The binder covers a patch of beta strands and neighbouring loops on the pig carbohydrate-binding protein AWN, a surface of tyrosines, prolines and small nonpolar side chains with charged residues around it. All structures and outcomes described here are computed, and none has been tested experimentally.

Target sequence: AWNRRSRSCGGVLRDPPGKIFNSDGPQKDCVWTIKVKPHFHVVLAIPPLNLSCGKEYVELLDGPPGSEIIGKICGGISLVFRSSSNIATIKYLRTSGQRASPFHIYYYADPEGPLQFPYFDRQTIIATEKNIP

Starting minibinder, 82 residues: MTLEELLAKFGLPIESFDEQIIRFILRAMTIMAKYNNPEEIRDGAEILVEFIFEYAGIEPSKKTFERSKQILIDQLNEMKNQ

Modelled complex:
């Protein structure tokens, strides 16, 4: 069984559940915007990433592009994030010449309910900004 | 069944999963149990099984993956009927 997923660099994704897949390609930066039904929330599940810190990273935004950046990740343990609205954005950025590391990020639409779990395993995700260009 | 029992059927020890991830898996299962059609349940289960194995750092065989997906689908349908 195959569900909808983005295999291109960026795009707008509207049919959770799903995943994004980053791979090496001609584009330096990629932006995925996940939009779910009104009143639903985007839940991102991010397995441990093994990016080249200082040369590539992922930004998580709570909303459309241009929204508040809530995390910058190049490595570490996995984390789960639940958006405050029905939109979340994932940006992948790298320096020129850096080969893109492959990774997946998984997403679901959460129809409602109280916030039942911590969204970040720890705030050390922010600590990786020391290595972000 | 419990999440520990479910993961054991995947061949995965619950000790490999931290509390945040356990809570996410349980929430995702609750969400999917409320889906109205079988195709959505199947797709959600597939995505969740993919995440579980990737989080654990395990690449399952095709046979193991499909069995694990079916185990999860069966559990979700049981939860839906409760």
């Amino acid at each position: 069984a195959w569900n909808r997923r983005s295999r291109s660099c960026g795009g707008v994704l509207r049919d959770p559940p799903g995943k994004i897949f980053n791979s090496d390609g001609p584009q330096k930066d990629c932006v995925w915007t996940i939009k779910v039904k009104p009143h639903f929330h985007v839940v991102l599940a991010i397995p441990p990433l093994n990016l080249s810190c200082g040369k590539e990273y992922v930004e998580l935004l709570d909303g459309p592009p241009g929204s508040e950046i809530i995390g910058k990740i190049c490595g570490g343990i996995s984390l789960v994030f639940r958006s405050s609205s029905n939109i979340a954005t994932i940006k992948y950025l790298r320096t020129s010449g850096q080969r893109a590391s492959p990774f997946h990020i998984y997403y679901y639409a959460d129809p409602e309910g109280p916030l039942q779990f911590p969204y970040f395993d720890r705030q050390t995700i922010i600590a990786t900004e020391k290595n972000i260009p | 069944m419990t999440l520990e029992e479910l993961l054991a059927k995947f061949g995965l020890p619950i000790e490999s999963f931290d509390e945040q991830i356990i809570r996410f898996i349980l929430r995702a299962m609750t969400i999917m149990a409320k889906y109205n059609n079988p195709e959505e349940i199947r797709d959600g289960a597939e995505i969740l099984v993919e995440f579980i194995f990737e989080y654990a750092g395990i690449e399952p065989s095709k046979k193991t993956f499909e069995r694990s997906k079916q185990i999860l689908i069966d559990q979700l349908n049981e939860m839906k009927n409760q």

Two binder helices form the starting interface. On helix 2, Phe24 lies against target Val43, Ala45, Val80 and Tyr108, and Arg27 makes a salt bridge with target Asp110. On helix 3, Ile47, Glu50, Phe51 and Glu54 surround target Tyr106. Each round makes one or two replacements in the parent sequence, meaning the best design so far, and is compared with it.

## Round 1: D18N and E50D

D18N with E50D gives a predicted gain, and both replacements enter the parent sequence. Binder Asp50 keeps the salt bridge to target Lys19 and the contact with target Tyr106, using a shorter, less flexible side chain. In a binder loop, Asn18 grazes target Ser78, where the aspartate had no steady contact. Either replacement could be responsible.

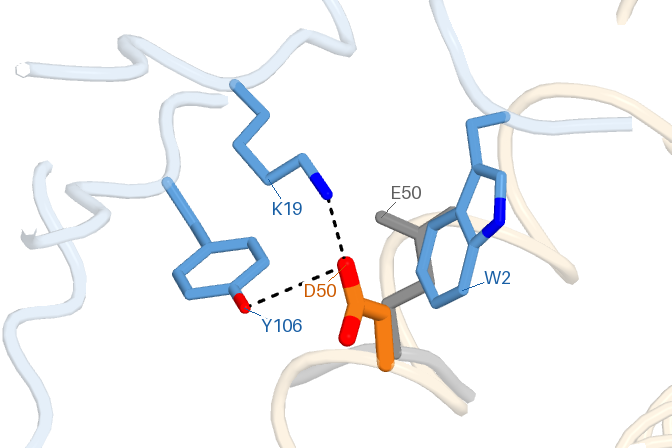
E50D beside target Trp2, Lys19 and Tyr106, with the old side chain in gray, the new one in orange and target residues in blue. Only one of the repeated predictions is pictured each time, with dashes for its possible hydrogen bonds; some don't hold up in repeat predictions, and the text doesn't count them.

## Round 2: L48F and F65E

The variant with L48F and F65E ranks far lower and is dropped. Binder position 48 trades a backbone hydrogen bond to target Tyr108 for ring contacts with target Pro17 and Tyr108, and the pose shifts. Position 65, on helix 4, has no steady target contact either way. The new ring may crowd the interface, or the glutamate may unsettle the binder's own fold.

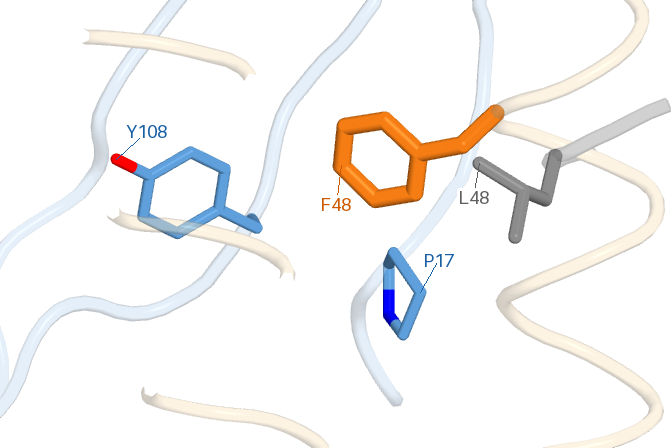
L48F with target Pro17 and Tyr108.

## Round 3: I21N and E54I

With I21N and E54I, predicted binding is much weaker, so the parent sequence stands. Binder Asn21, on helix 2, gains a hydrogen bond to target Ser78. Glu54, however, had hydrogen bonds to target His104 and Tyr106 and rested on target Pro47, whereas isoleucine touches only the histidine. Losing those polar links plausibly contributes, though the pose also moves and neither replacement is tested alone.

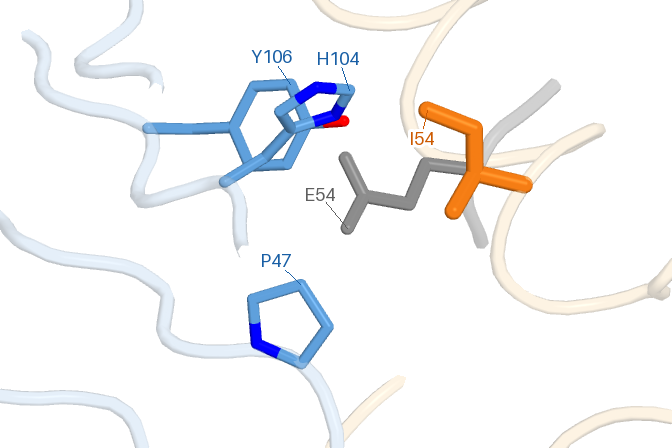
E54I with target Pro47, His104 and Tyr106.

## Round 4: Y35W and D50W

Y35W plus D50W produces a large predicted loss, and neither is kept. Binder position 35, on helix 2, touches target Pro17 with either ring. Trp50 still lies against target Lys19 and Tyr106 but cannot pair with the lysine's charge. Both acids tried here make that salt bridge, so its loss is a reasonable suspect, as is the bulk of two tryptophans.

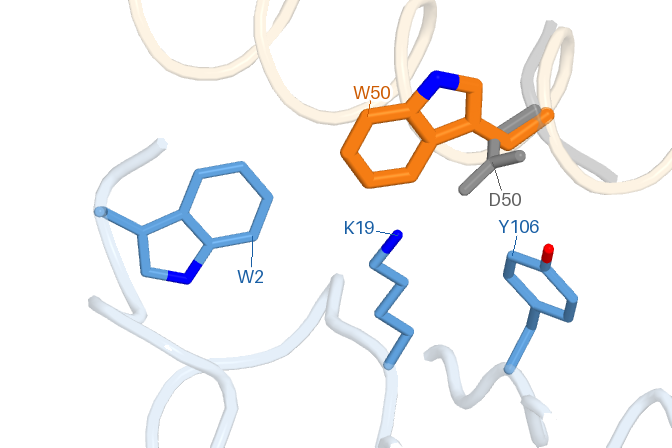
D50W with target Trp2, Lys19 and Tyr106.

## Round 5: Q20I and Y35I

Q20I and Y35I together are expected to reduce affinity sharply and are discarded. On helix 2, Gln20 had been touching target Phe120, while Ile20 meets target Val80 and Pro118. Binder Ile35 loses the tyrosine's contact with target Pro17. Isoleucine branches close to the backbone, so two more may also strain this helix, but their effects cannot be separated.

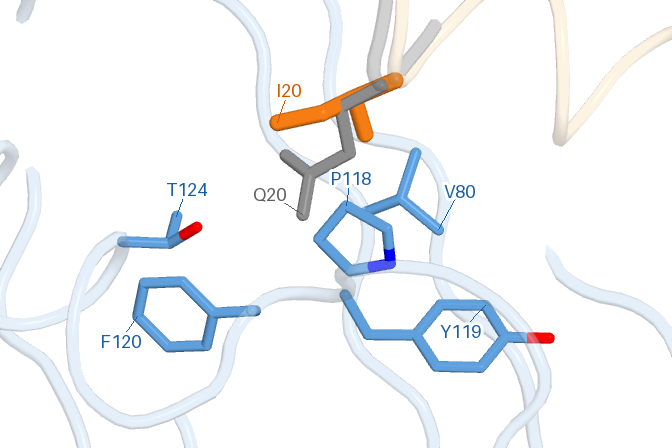
Q20I with target Val80, Pro118, Tyr119, Phe120 and Thr124.

## Round 6: A28Q and Y55V

The design carrying A28Q and Y55V ranks higher and becomes the parent sequence. Binder Gln28 stays against target Tyr108, as the alanine did. On helix 3, Val55 keeps the contact with target Ser78 and adds target Pro47. The pose shifts, and binder Asn18 now hydrogen bonds to the backbone of target Ser78. Removing a large ring may let the helix settle more closely, although the gain belongs to the pair.

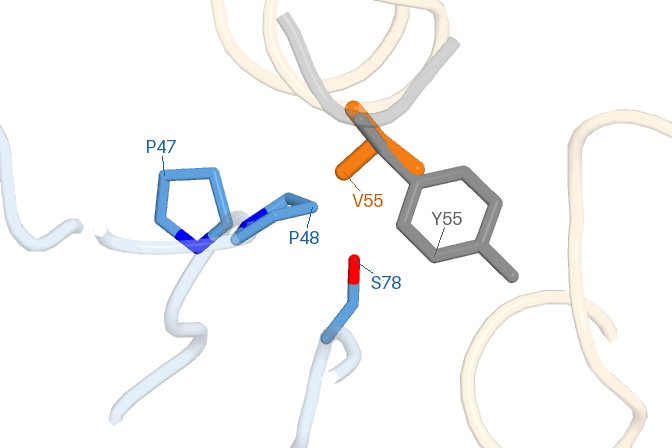
Y55V with target Pro47, Pro48 and Ser78.

## Round 7: N36Y and E54D

N36Y with E54D brings a slight predicted gain, and both are carried forward. In a binder loop, Tyr36 reaches target Pro17, where asparagine had no steady contact; aromatic rings often stack well on proline. As the pose adjusts, binder Asp54 lets go of target His104 but keeps target Pro47 and the hydrogen bond to target Tyr106. The histidine contact therefore looks dispensable.

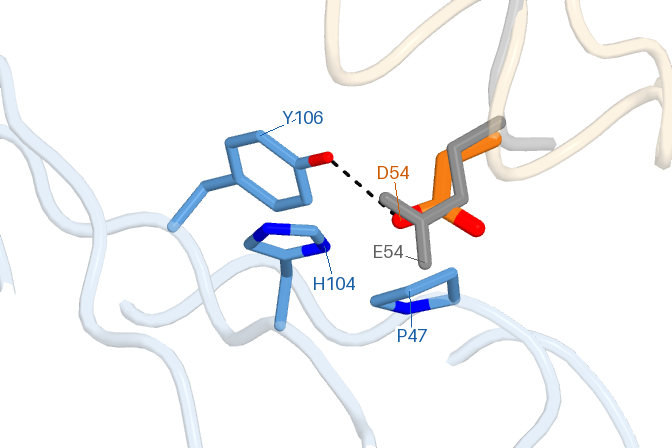
E54D with target Pro47, His104 and Tyr106.

## Round 8: F51W

F51W alone makes predicted binding much weaker and is rejected. Binder Phe51 fits among target Ala45, Pro47 and Tyr106. Tryptophan retains the alanine and tyrosine but loses the proline, as does binder Val55. Helix 2 picks up contacts with target Tyr119 and Phe120, which do not compensate. The likely reading is that the double ring is too large for this site.

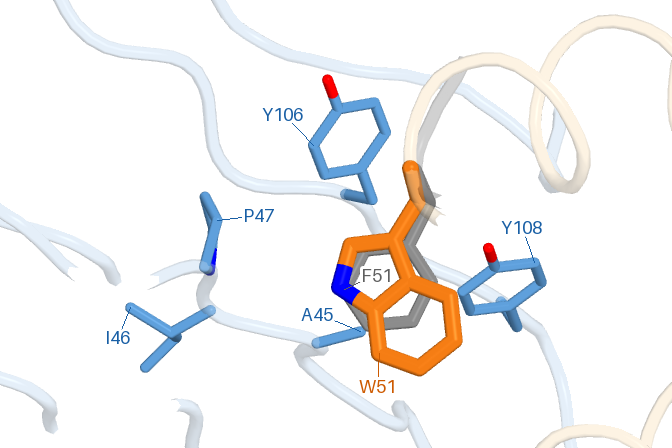
F51W with target Ala45, Ile46, Pro47, Tyr106 and Tyr108.

## Round 9: Q28N and D54F

Combining Q28N and D54F leads to a predicted loss, leaving the parent sequence unchanged. Binder Asn28 still touches target Tyr108. Phe54 sits against target Pro47 and His104 but gives up the hydrogen bond to target Tyr106. In the shifted pose, binder Ile47 also comes away from target Pro17 and Tyr108, so the cost may be spread along helix 3.

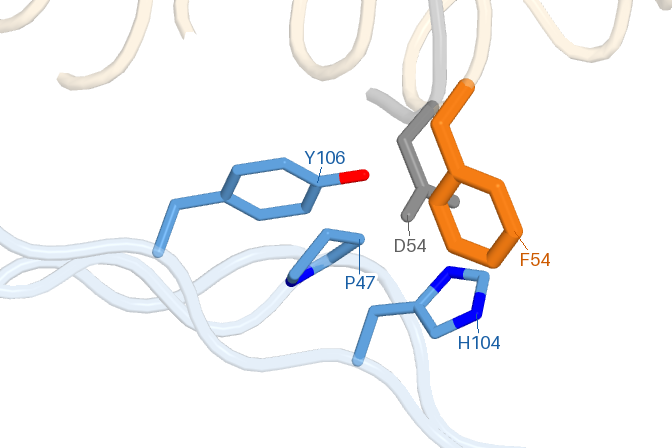
D54F with target Pro47, His104 and Tyr106.

## Round 10: Q20Y and D54M

Q20Y with D54M ranks about level with the parent sequence and is not adopted. Binder Met54 contacts target Pro47 and His104, again without the bond to target Tyr106. Binder Tyr20 lies against target Tyr119 and Phe120, where glutamine only brushed target Val80 and Tyr119. A gain may be offsetting a loss, or the hydrogen bond may matter less than earlier rounds suggest.

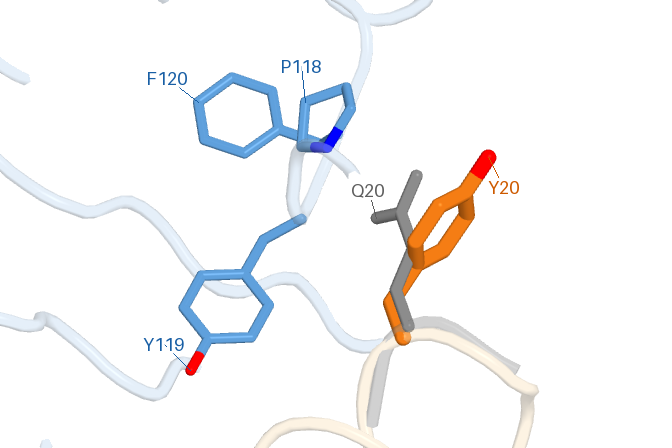
Q20Y with target Pro118, Tyr119 and Phe120.

## Round 11: Y36I

On its own, Y36I is expected to reduce affinity, so the tyrosine stays. Isoleucine in this binder loop loses target Pro17 and finds no other steady partner. New helix 2 contacts with target Leu79 and Ile125 do not make up the difference. This supports the idea that the ring contributed in round 7.

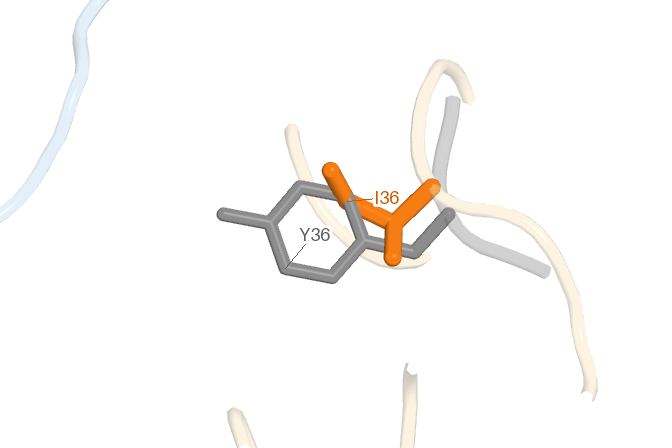
Y36I, with the old binder laid onto the new pose and no target residue close enough to be drawn.

## Round 12: Q28L and F51Y

Predicted binding is essentially unchanged by Q28L and F51Y, and the parent sequence is retained. Binder Leu28 touches target Tyr108, like every residue tried there. In a shifted pose, binder Tyr51 keeps target Ala45 and Tyr106, loses target Pro47 and hydrogen bonds to target Ser78. Since tryptophan also lost the proline and fared far worse, size seems the better explanation for round 8.

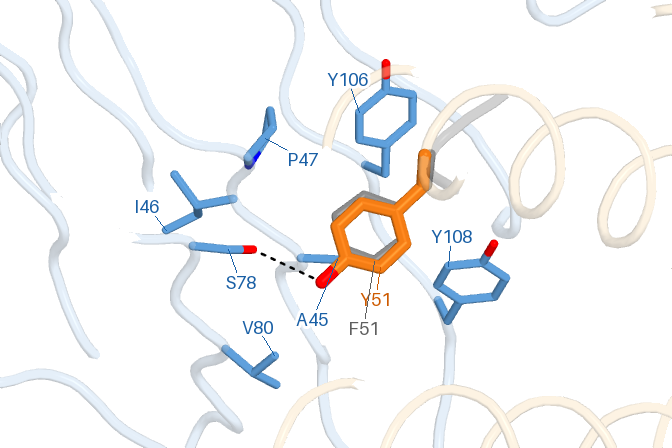
F51Y with target Ala45, Ile46, Pro47, Ser78, Val80, Tyr106 and Tyr108.

## Round 13: R27F and G44V

The R27F and G44V variant ranks lower and is set aside. Binder Arg27 sits near the like charge of target Arg82 but pairs with target Asp110. Phenylalanine removes both charge interactions while touching target Asp110, Leu115 and Tyr119. On helix 3, Val44 presses against target Pro17, which glycine only grazed, and binder Tyr36 loses that proline. Either the missing salt bridge or the displaced tyrosine could explain the result.

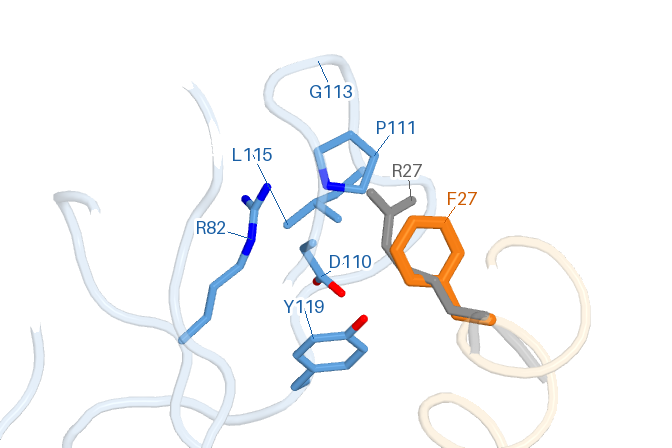
R27F with target Arg82, Asp110, Pro111, Gly113, Leu115 and Tyr119.

## Round 14: Q20M and F24H

Q20M and F24H give no clear predicted gain or loss and are not carried forward. Binder Met20 makes fuller contact than glutamine, reaching target Leu79, Val80 and Phe120. The smaller, more polar His24 keeps target Ala45, Val80 and Tyr108 but loses target Val43. The two effects may cancel, or both may be small.

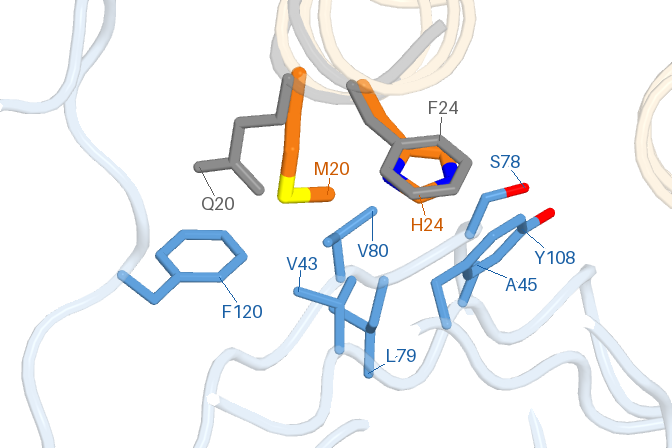
F24H and Q20M with target Val43, Ala45, Ser78, Leu79, Val80, Tyr108 and Phe120.

## Round 15: T30R

T30R is expected to enhance affinity slightly and joins the parent sequence. Thr30, on helix 2, had no steady target contact, whereas the long arginine forms a salt bridge with target Glu112. Binder Arg23 and Arg27 also gain hydrogen bonds to the backbone of target Phe117 and Gly113, respectively. A modest benefit fits a charge pair on a target loop, where water probably competes.

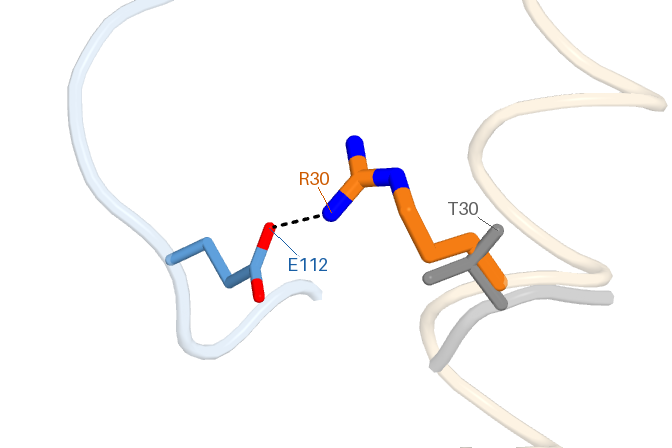
T30R with target Glu112.

## Round 16: I25L and K62E

I25L with K62E leaves the ranking about the same, and neither is kept. Binder positions 25, on helix 2, and 62, on helix 4, have no steady target contact before or after. Contacts appear elsewhere, including binder Leu48 against target Tyr108, without evident benefit.

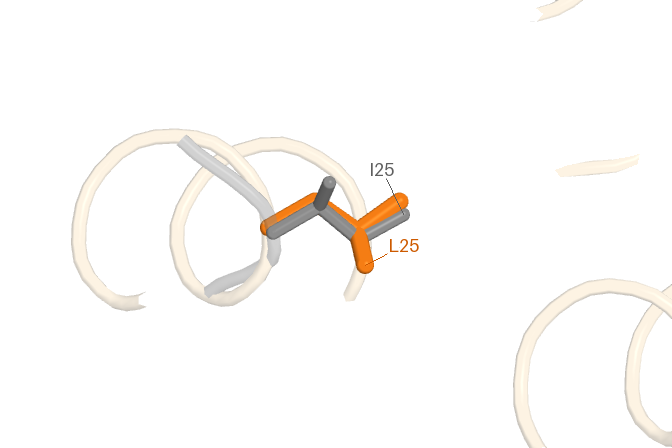
I25L, with no target residue close enough to be drawn.

## What the predictions favor

The best design is the one from round 15. It carries D18N, A28Q, T30R, N36Y, E50D, E54D and Y55V, ranks far higher than the start, and has a confidently predicted interface.

Its sequence: MTLEELLAKFGLPIESFNEQIIRFILRQMRIMAKYYNPEEIRDGAEILVDFIFDVAGIEPSKKTFERSKQILIDQLNEMKNQ

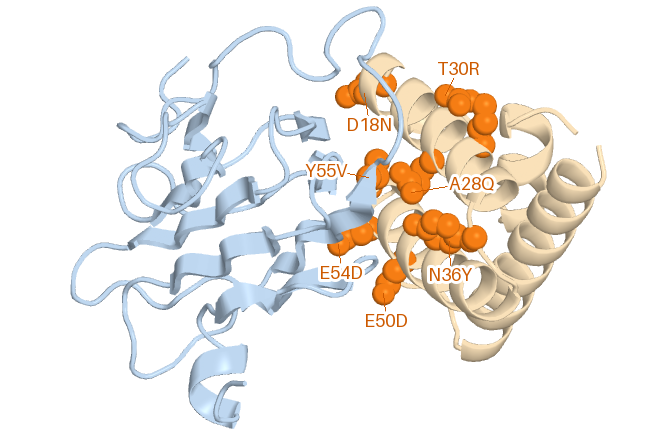
The final complex, with the target in pale blue, the binder in pale orange and side chains that differ from the start as orange spheres.

The predictions favor a nonpolar centre, with binder Phe24, Ile47 and Phe51 covering the strands around target Ala45, Tyr106 and Tyr108. Single aromatic rings suit positions 24 and 51, where histidine and tyrosine, respectively, are tolerated in paired replacements. Compact Val55 and Gln28 are favored as a pair. Tyrosine is preferred to isoleucine at binder position 36, although its contact with target Pro17 is not a steady feature of the final model.

Around that centre, the predictions favor complementary polar groups: an acid at binder position 50 for target Lys19, a hydrogen bond acceptor at 54 for target Tyr106, and arginines at 27 and 30 for target Asp110 and Glu112. Of these, only Arg30 is tested alone, and position 54 accepts methionine alongside Tyr20.

The clearest thing to avoid is tryptophan at binder position 51. Paired replacements also argue, less directly, against removing the charges at 27 and 50, combining Phe48 with Glu65 or Asn21 with Ile54, and placing isoleucine at both 20 and 35.